Engineer: The target is dynein light chain, with this sequence: MSNKSYEVKNATMSDEMQRDALQSSMSDRKAVIKNADMSEEMQQDSVECATQALEKYNIEKDIAAYIKKEFDKKYNPTWHCIVGRNFGSYVTHETKHFIYFYLGQVAILLFKSG

The starting minibinder is: QELYYIYAIAEVTVNGDIYKVSVYGTSEDGTIEFEAVEEDGDLYLDIYIGSTKVRLLLADLLDQ

Predicted complex (target, then binder):
């Protein structure tokens, strides 16, 4: 079984900085869907999955990994998940399925490529 | 079939302020690229994950 982890250059963020930012924005979860191109069932699953991830993890990479892996399992590969604070709305969409939403002050973009 | 797990942080400096975007996902070739693009007075961050392009309005990132 071979998994590769890959970290791209042009990045200077530490896990500590990620963790601090996410914790400071964490509040009681209130889901606000900003934009979506997926079924209502998938949208509900996205929000529920993100809620579970935020209850378990404090760092953006762990939260994103949890959501991506659950969606790969339930809806087939390949999903990508971007988790962060203060990233803006989507302007263009080149994906098959996607959802962009806030859960509290955490921004989540989940989409399927290919 | 081969999947590469990616984790990347883009750091963008605007007027001396530093902003960060983190991405976790997969790609067929393990690539991720970031590009800052200014159009009509708006600043965008283009994210290329393998064959997929995602565009974020960076100005909204800075306002939060």
């Amino acid at each position: 079984m071979s998994n590769k982890s890959y970290e791209v250059k042009n990045a200077t963020m530490s896990d500590e900085m990620q963790r601090d930012a996410l914790q400071s924005s964490m509040s009681d979860r209130k889901a606000v869907i900003k934009n979506a191109d997926m079924s209502e069932e998938m949208q509900q699953d996205s929000v529920e999955c993100a809620t579970q991830a935020l209850e378990k993890y404090n760092i953006e990479k762990d939260i994103a990994a949890y959501i991506k892996k659950e969606f790969d399992k339930k809806y087939n590969p390949t999903w990508h998940c971007i988790v962060g604070r203060n990233f803006g709305s989507y302007v263009t969409h080149e994906t098959k399925h996607f959802i962009y939403f806030y859960l509290g002050q955490v921004a989540i973009l989940l989409f399927k490529s290919g | 079939q081969e999947l590469y797990y990616i984790y990347a942080i883009a750091e963008v400096t605007v007027n001396g302020d530093i902003y960060k975007v983190s991405v976790y996902g997969t790609s067929e070739d393990g690539t991720i690229e970031f590009e800052a693009v200014e159009e009509d007075g708006d600043l965008y961050l283009d994210i290329y994950i393998g064959s997929t392009k995602v565009r974020l309005l960076l100005a909204d990132l800075l306002d939060q």

Analyst: Every structure and effect here is a computed prediction, with nothing measured in a lab.

Engineer: The first mutant has V23R in the binder's strand 2 and G30V in a loop. The starting design has no reliable placement on the target, so neither old residue has known contacts. Is the pair a help, a hindrance, or neither?

Analyst: A predicted hindrance, so the starting design remains the running best. The mutant finds no reliable placement either, leaving no contacts to explain the decline.

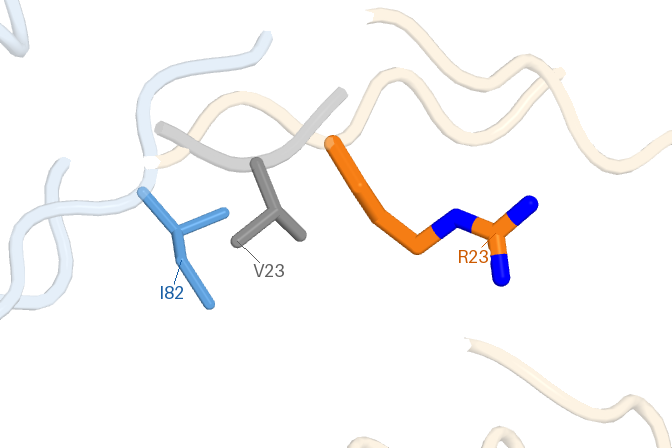
V23R is shown near target I82, with the old side chain gray, the new one orange and the target's residues blue. The close-ups each come from a single predicted structure, whose polar contacts are dashed; only those that persist from model to model count as bonds in the text.

Engineer: Judge T13R in strand 1 with K20R and Y24M in strand 2, again with no earlier contacts to go on. Does binding drop?

Analyst: No, predicted binding climbs, and all three changes carry forward. The binder now has a defined position. Its M24 rests against target K61, A64 and A65 and forms a backbone hydrogen bond with C81. Its R20 meets target M13, and its R13 grazes target E7. Flexible methionine may suit that helical surface, but no single change can take the credit.

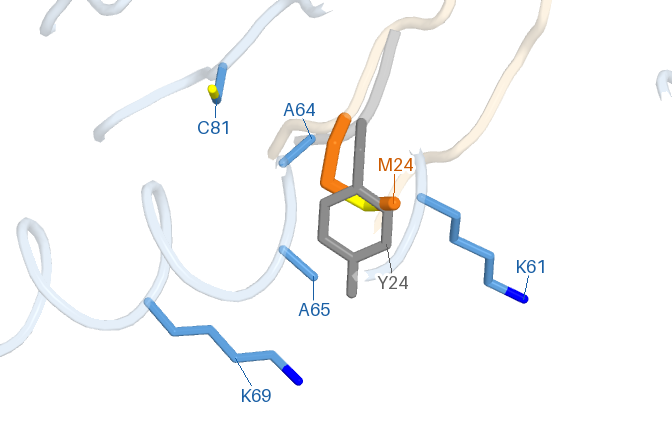
Y24M is shown with target K61, A64, A65 and C81.

Engineer: What's the verdict on M24Y with I49V? That returns tyrosine to the same helical patch and shortens a strand 4 residue lying against target H80.

Analyst: Neutral. Predicted binding is about the same, and the running best stays. Both positions keep their partners, while the backbone bond from binder R55 moves from target Y90 to T92. Methionine at 24 therefore seems unnecessary for holding the binder in place.

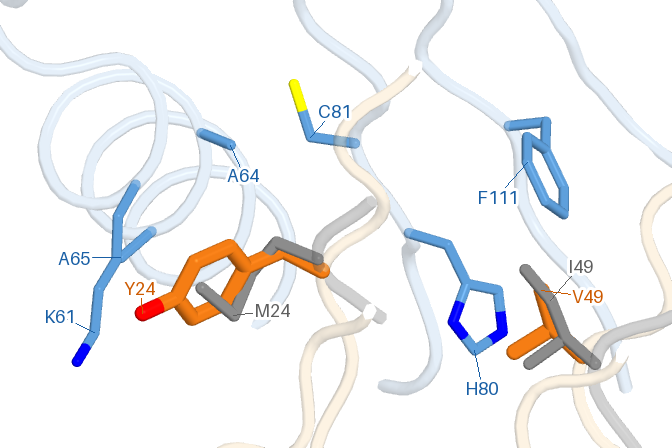
M24Y and I49V are shown with target K61, A64, A65, H80 and C81.

Engineer: Binder V14 has no steady partner, and binder G25 skims target K68, W79 and H80. Do V14L and G25Q help, hinder, or neither?

Analyst: They hinder predicted binding badly, and the binder loses its defined position. Glycine has no side chain, so glutamine may crowd a spot where strand 2 runs close to the target, though the leucine could contribute too.

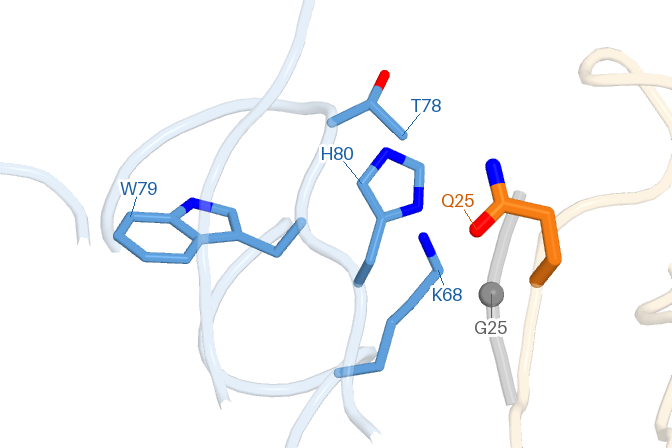
G25Q is shown with target K68, T78, W79 and H80.

Engineer: Judge E11N, R20L and V21M, where the old residues touch target A11, M13 and F87 respectively. Does binding drop?

Analyst: Yes, predicted binding drops sharply, and no dependable complex remains. The mutant removes two charges and swaps a strand-favoring valine for a longer side chain. Any of those could be responsible.

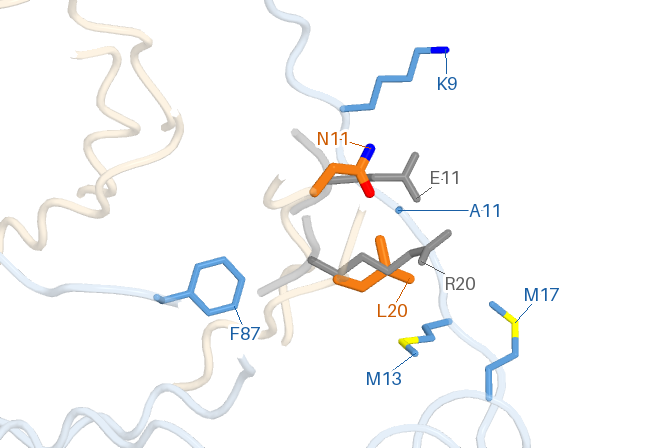
R20L and E11N are laid onto the earlier design's pose, near target K9, A11, M13 and M17.

Engineer: What's the verdict on V54H alone? That strand 5 valine sits against target F111.

Analyst: Unfavorable, with weaker predicted binding and an uncertain placement. A compact hydrocarbon suits a phenylalanine ring, and the larger, more polar histidine probably fits that space poorly.

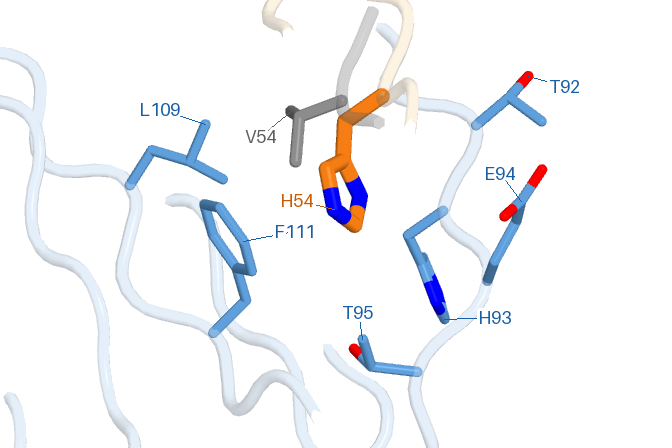
V54H is shown with target T92, H93, L109 and F111.

Engineer: Could you give me your verdict on M24Q with F34Y: help, hindrance, or neither? The methionine lies on target K61, A64 and A65, while the strand 3 phenylalanine has no consistent contact.

Analyst: A hindrance in the prediction, with no trustworthy pose left. Glutamine's polar amide may be a poor match for the two target alanines, although this pair alone can't separate the changes.

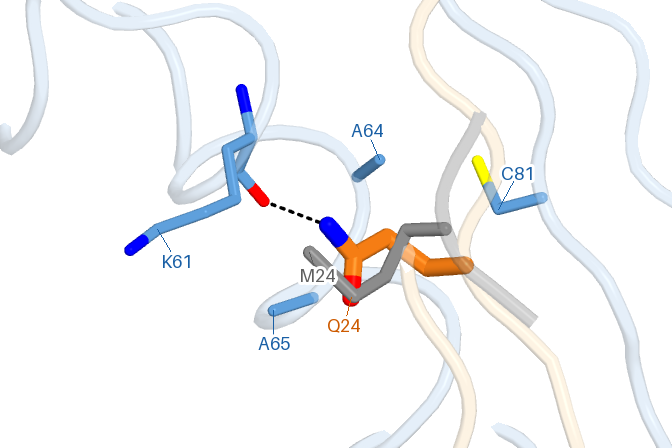
M24Q is shown with target K61, A64, A65 and C81.

Engineer: Then judge F34Y paired with R20S, which removes the arginine lying on target M13. Does binding drop?

Analyst: No, it is predicted to hold steady, and neither change is kept. Binder Y34 meets target N10, while binder S20 only brushes target G84 and R85. Binder I9, V21 and L61 gain contacts with target Q18, I82 and K4 respectively. Tyrosine seems tolerable at 34, which points to M24Q as the likelier cause of the previous loss.

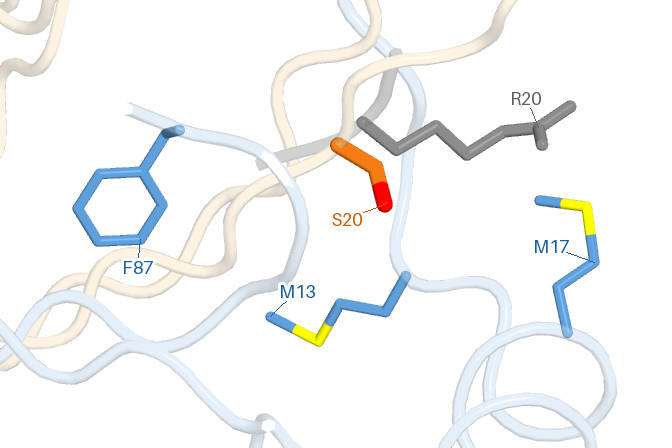
R20S is shown with target M13, M17 and F87.

Engineer: What's the verdict on I9E? The isoleucine, in strand 1, rests against target A11.

Analyst: Favorable: predicted binding improves, making this the running best. The glutamate forms a salt bridge with target R19, lies against M13 and bonds backbone to backbone with A11. The pose shifts, and binder R55 loses its hold on target Y90. The charge pairing and new backbone bond plausibly outweigh that loss.

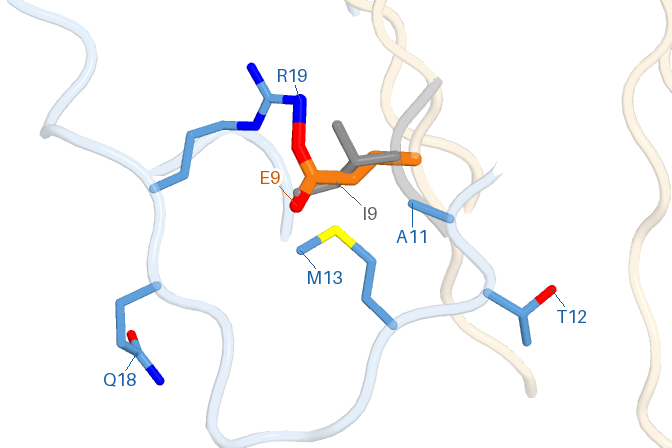
I9E is shown with target A11, M13 and R19.

Engineer: Binder L58, in strand 5, leans on target F87. Is L58N a help, a hindrance, or neither?

Analyst: A large predicted hindrance. Asparagine only grazes target N86, F87 and G88. The binder shifts, its A59 gaining a backbone bond to target N86 while its V12 leaves target V8. The added bond apparently can't replace leucine's hydrophobic cover of the aromatic ring.

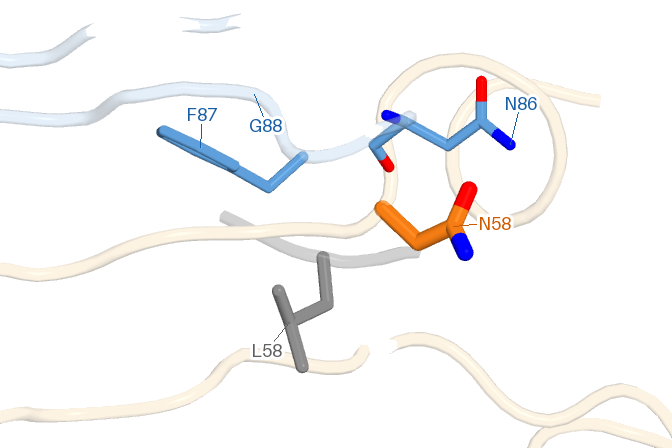
L58N is shown with target N86, F87 and G88.

Engineer: Judge R20T, K53R and V54T. Binder R20 now sits against the similarly charged target R19, binder K53 has no steady partner, and binder V54 touches target F111. Does binding drop?

Analyst: Yes, modelled binding falls steeply, and the placement becomes unreliable. Any relief of charge repulsion seems overwhelmed. Threonine is shaped like valine but polar, so the result agrees with V54H, though the other two changes can't be cleared.

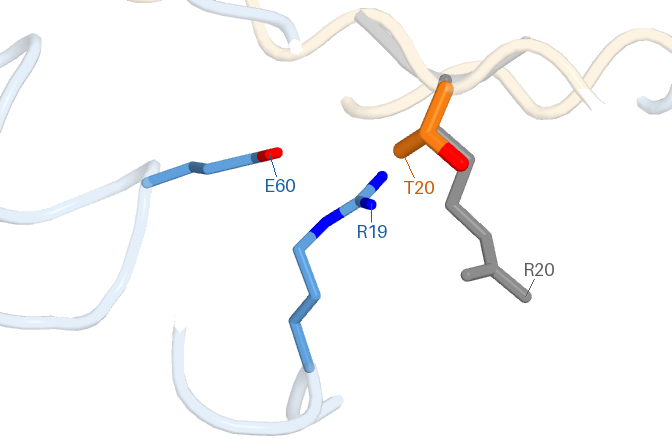
R20T is laid onto the earlier design's pose, near target R19 and E60.

Engineer: What's the verdict on L56Y? This strand 5 leucine lightly touches target I82, Y90, V91 and L109.

Analyst: Strongly unfavorable, with much weaker predicted binding and no settled pose. Light contact needn't mean spare room. A rigid ring with a hydroxyl may be too bulky or too polar for that largely hydrophobic spot.

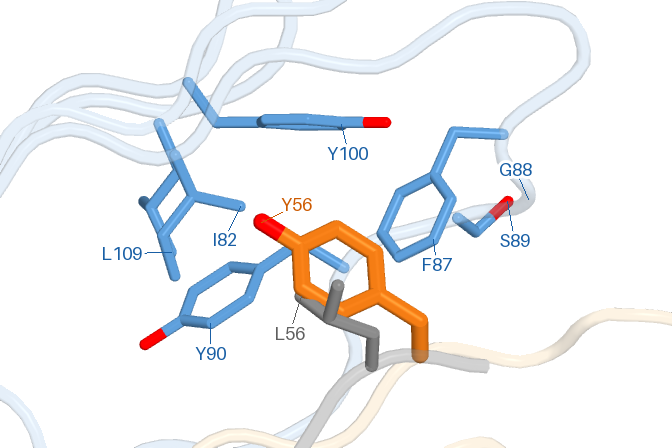
L56Y is shown with target I82, F87, Y90 and L109.

Engineer: Binder A8 touches target T12, and binder L57 lies on target Y90. Do A8Y and L57R help, hinder, or neither?

Analyst: They are predicted to hinder greatly, and the binder can't be placed with confidence. Tyrosine may overfill alanine's space, or arginine may spoil leucine's nonpolar fit against the ring. The two effects can't be told apart here.

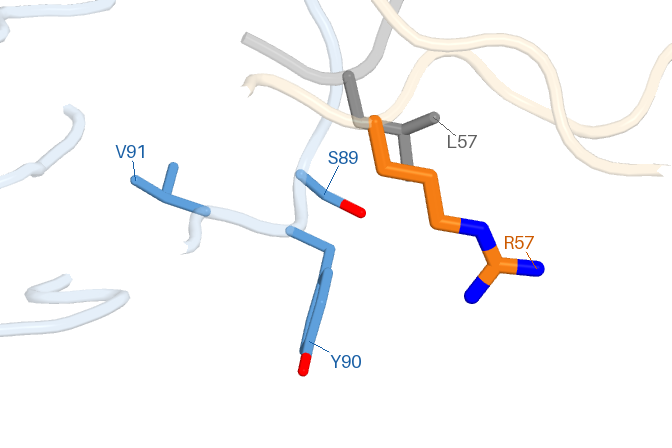
L57R is shown with target S89, Y90 and V91.

Engineer: Judge M24V with T26D, both in strand 2. The methionine now touches target A64, A65 and K68. The threonine hydrogen-bonds to target K68, rests on T78 and has a backbone hydrogen bond to H80. Does binding drop?

Analyst: No, predicted binding climbs, and both changes join the running best. Valine keeps methionine's contacts, including the backbone bond to target C81. Aspartate retains target T78 and H80 and forms a salt bridge with K68, despite the nearby negative charge of D72. Binder L3 gains target T78, while binder Y5 loses target K69. The salt bridge and valine's preference for strands are both plausible contributors.

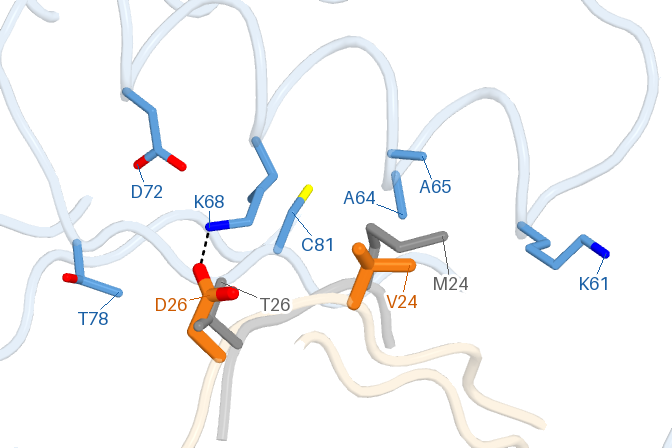
M24V and T26D are shown with target A64, A65, K68, D72 and T78.

Engineer: What's the verdict on Y7W with V14A, both in strand 1? The tyrosine lies against target K61, and the valine just reaches target S5 and Y6.

Analyst: Favorable: computed binding improves, and both are kept. Tryptophan retains target K61, spreads onto M13 and S14, and forms a backbone bond with M13. Alanine settles against target Y6, and binder Y5 regains target K69. The broader ring may cover more surface while the smaller residue lets the strand sit closer, but neither is tested alone.

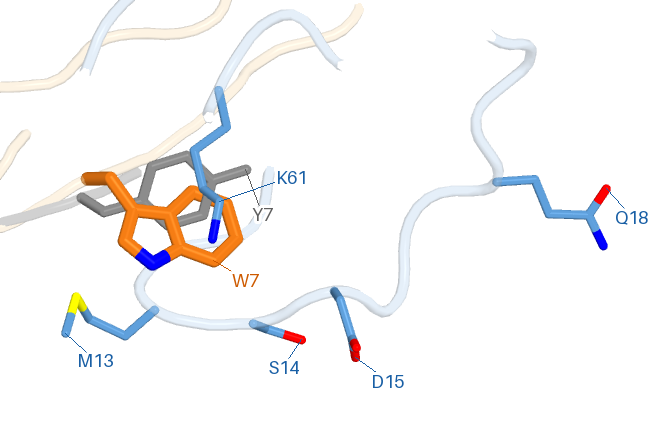
Y7W is shown with target M13, S14 and K61.

Engineer: Binder Y5 lies across target K68 and K69, and binder G25 still skims target K68, W79 and H80. Are Y5D and G25A a help, a hindrance, or neither?

Analyst: A major hindrance to predicted binding. Aspartate hardly reaches the two lysines, while alanine presses on target H80. Binder T52 and L57 lose their packing with target S113 and G88 respectively. An opposite charge may not replace a ring lying along lysine chains, and even a methyl at 25 may push the strand outward.

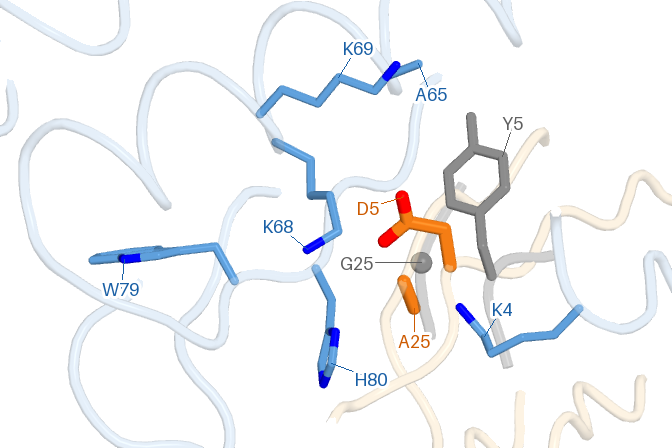
Y5D and G25A are shown with target K68, K69, W79 and H80.

Engineer: Judge I6V with W7L. Both old residues touch target M13, and the tryptophan also covers S14 and K61. Does binding drop?

Analyst: Yes, it is expected to drop a long way. Valine has no steady contact, leucine keeps only target K61, and binder A8 comes away from target T12. The backbone bond to target M13 goes too, suggesting that the larger side chains help hold this stretch in place.

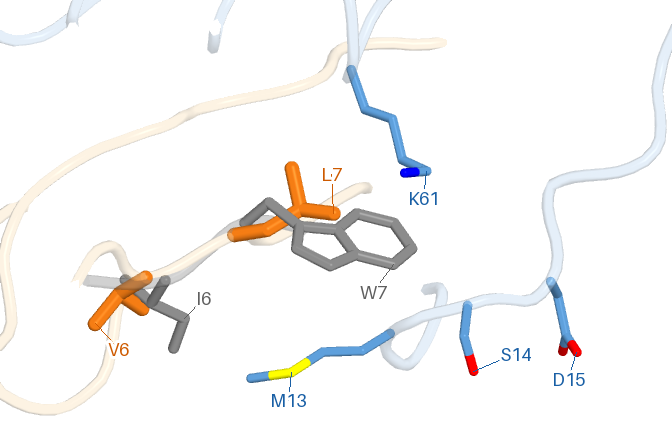
W7L and I6V are shown with target M13, S14, D15 and K61.

Engineer: What's the verdict on V21Y with S22H in strand 2? The valine touches target F87. The serine sits against target E60 and K61, with a backbone bond to V83.

Analyst: Unfavorable, with weaker predicted binding. Both positions keep their contacts, tyrosine adds target I82, and histidine hydrogen-bonds to E60. Binder R55 also gains a backbone bond to target T92. However, binder A8, V24 and L56 lose target T12, K68 and F87 respectively, so the extra bulk may gain local contacts at the expense of the wider fit.

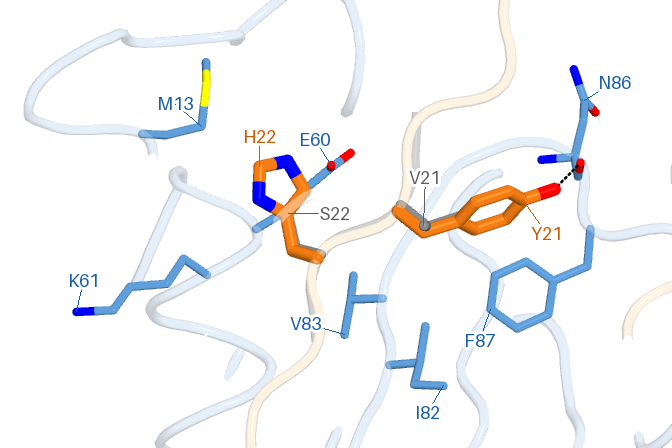
S22H and V21Y are shown with target E60, K61, I82, V83 and F87.

Engineer: Which design comes out best overall?

Analyst: The one carrying Y7W, I9E, T13R, V14A, K20R, Y24V and T26D relative to the start. Its predicted binding is far better, and its interface is modelled with confidence. Its sequence is: QELYYIWAEAEVRANGDIYRVSVVGDSEDGTIEFEAVEEDGDLYLDIYIGSTKVRLLLADLLDQ

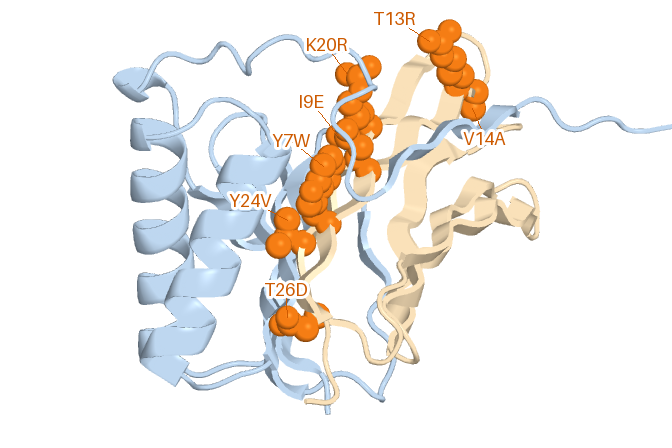
The whole final complex is shown with the target pale blue, the binder pale orange and the side chains that differ from the start as orange spheres.

Engineer: So what does this target want from a binder?

Analyst: The predictions favor strands that hydrogen-bond to the target's backbone. Binder strand 1 pairs with target E7, K9, A11 and M13, strand 2 with target C81 and V83, and strand 5 with target G88 and Y90.

Along strands 1 and 2, they favor acidic residues at 9 and 26, facing target R19 and K68, and aromatic rings at 5 and 7, lying over target K68 and K69 and over M13 and K61. Position 24 accepts valine, methionine or tyrosine against the target's helical alanines. Of these preferences, only glutamate at 9 rests on a single change.

Along strand 5, they favor aliphatic side chains: valine at 54 against target F111, and leucines at 56 to 58 around target F87 and Y90. Single changes argue against histidine at 54, tyrosine at 56 and asparagine at 58. Combined changes suggest, less firmly, keeping glycine at 25 and avoiding extra bulk at 8, 21 and 22, glutamine at 24, and smaller side chains at 5 to 7.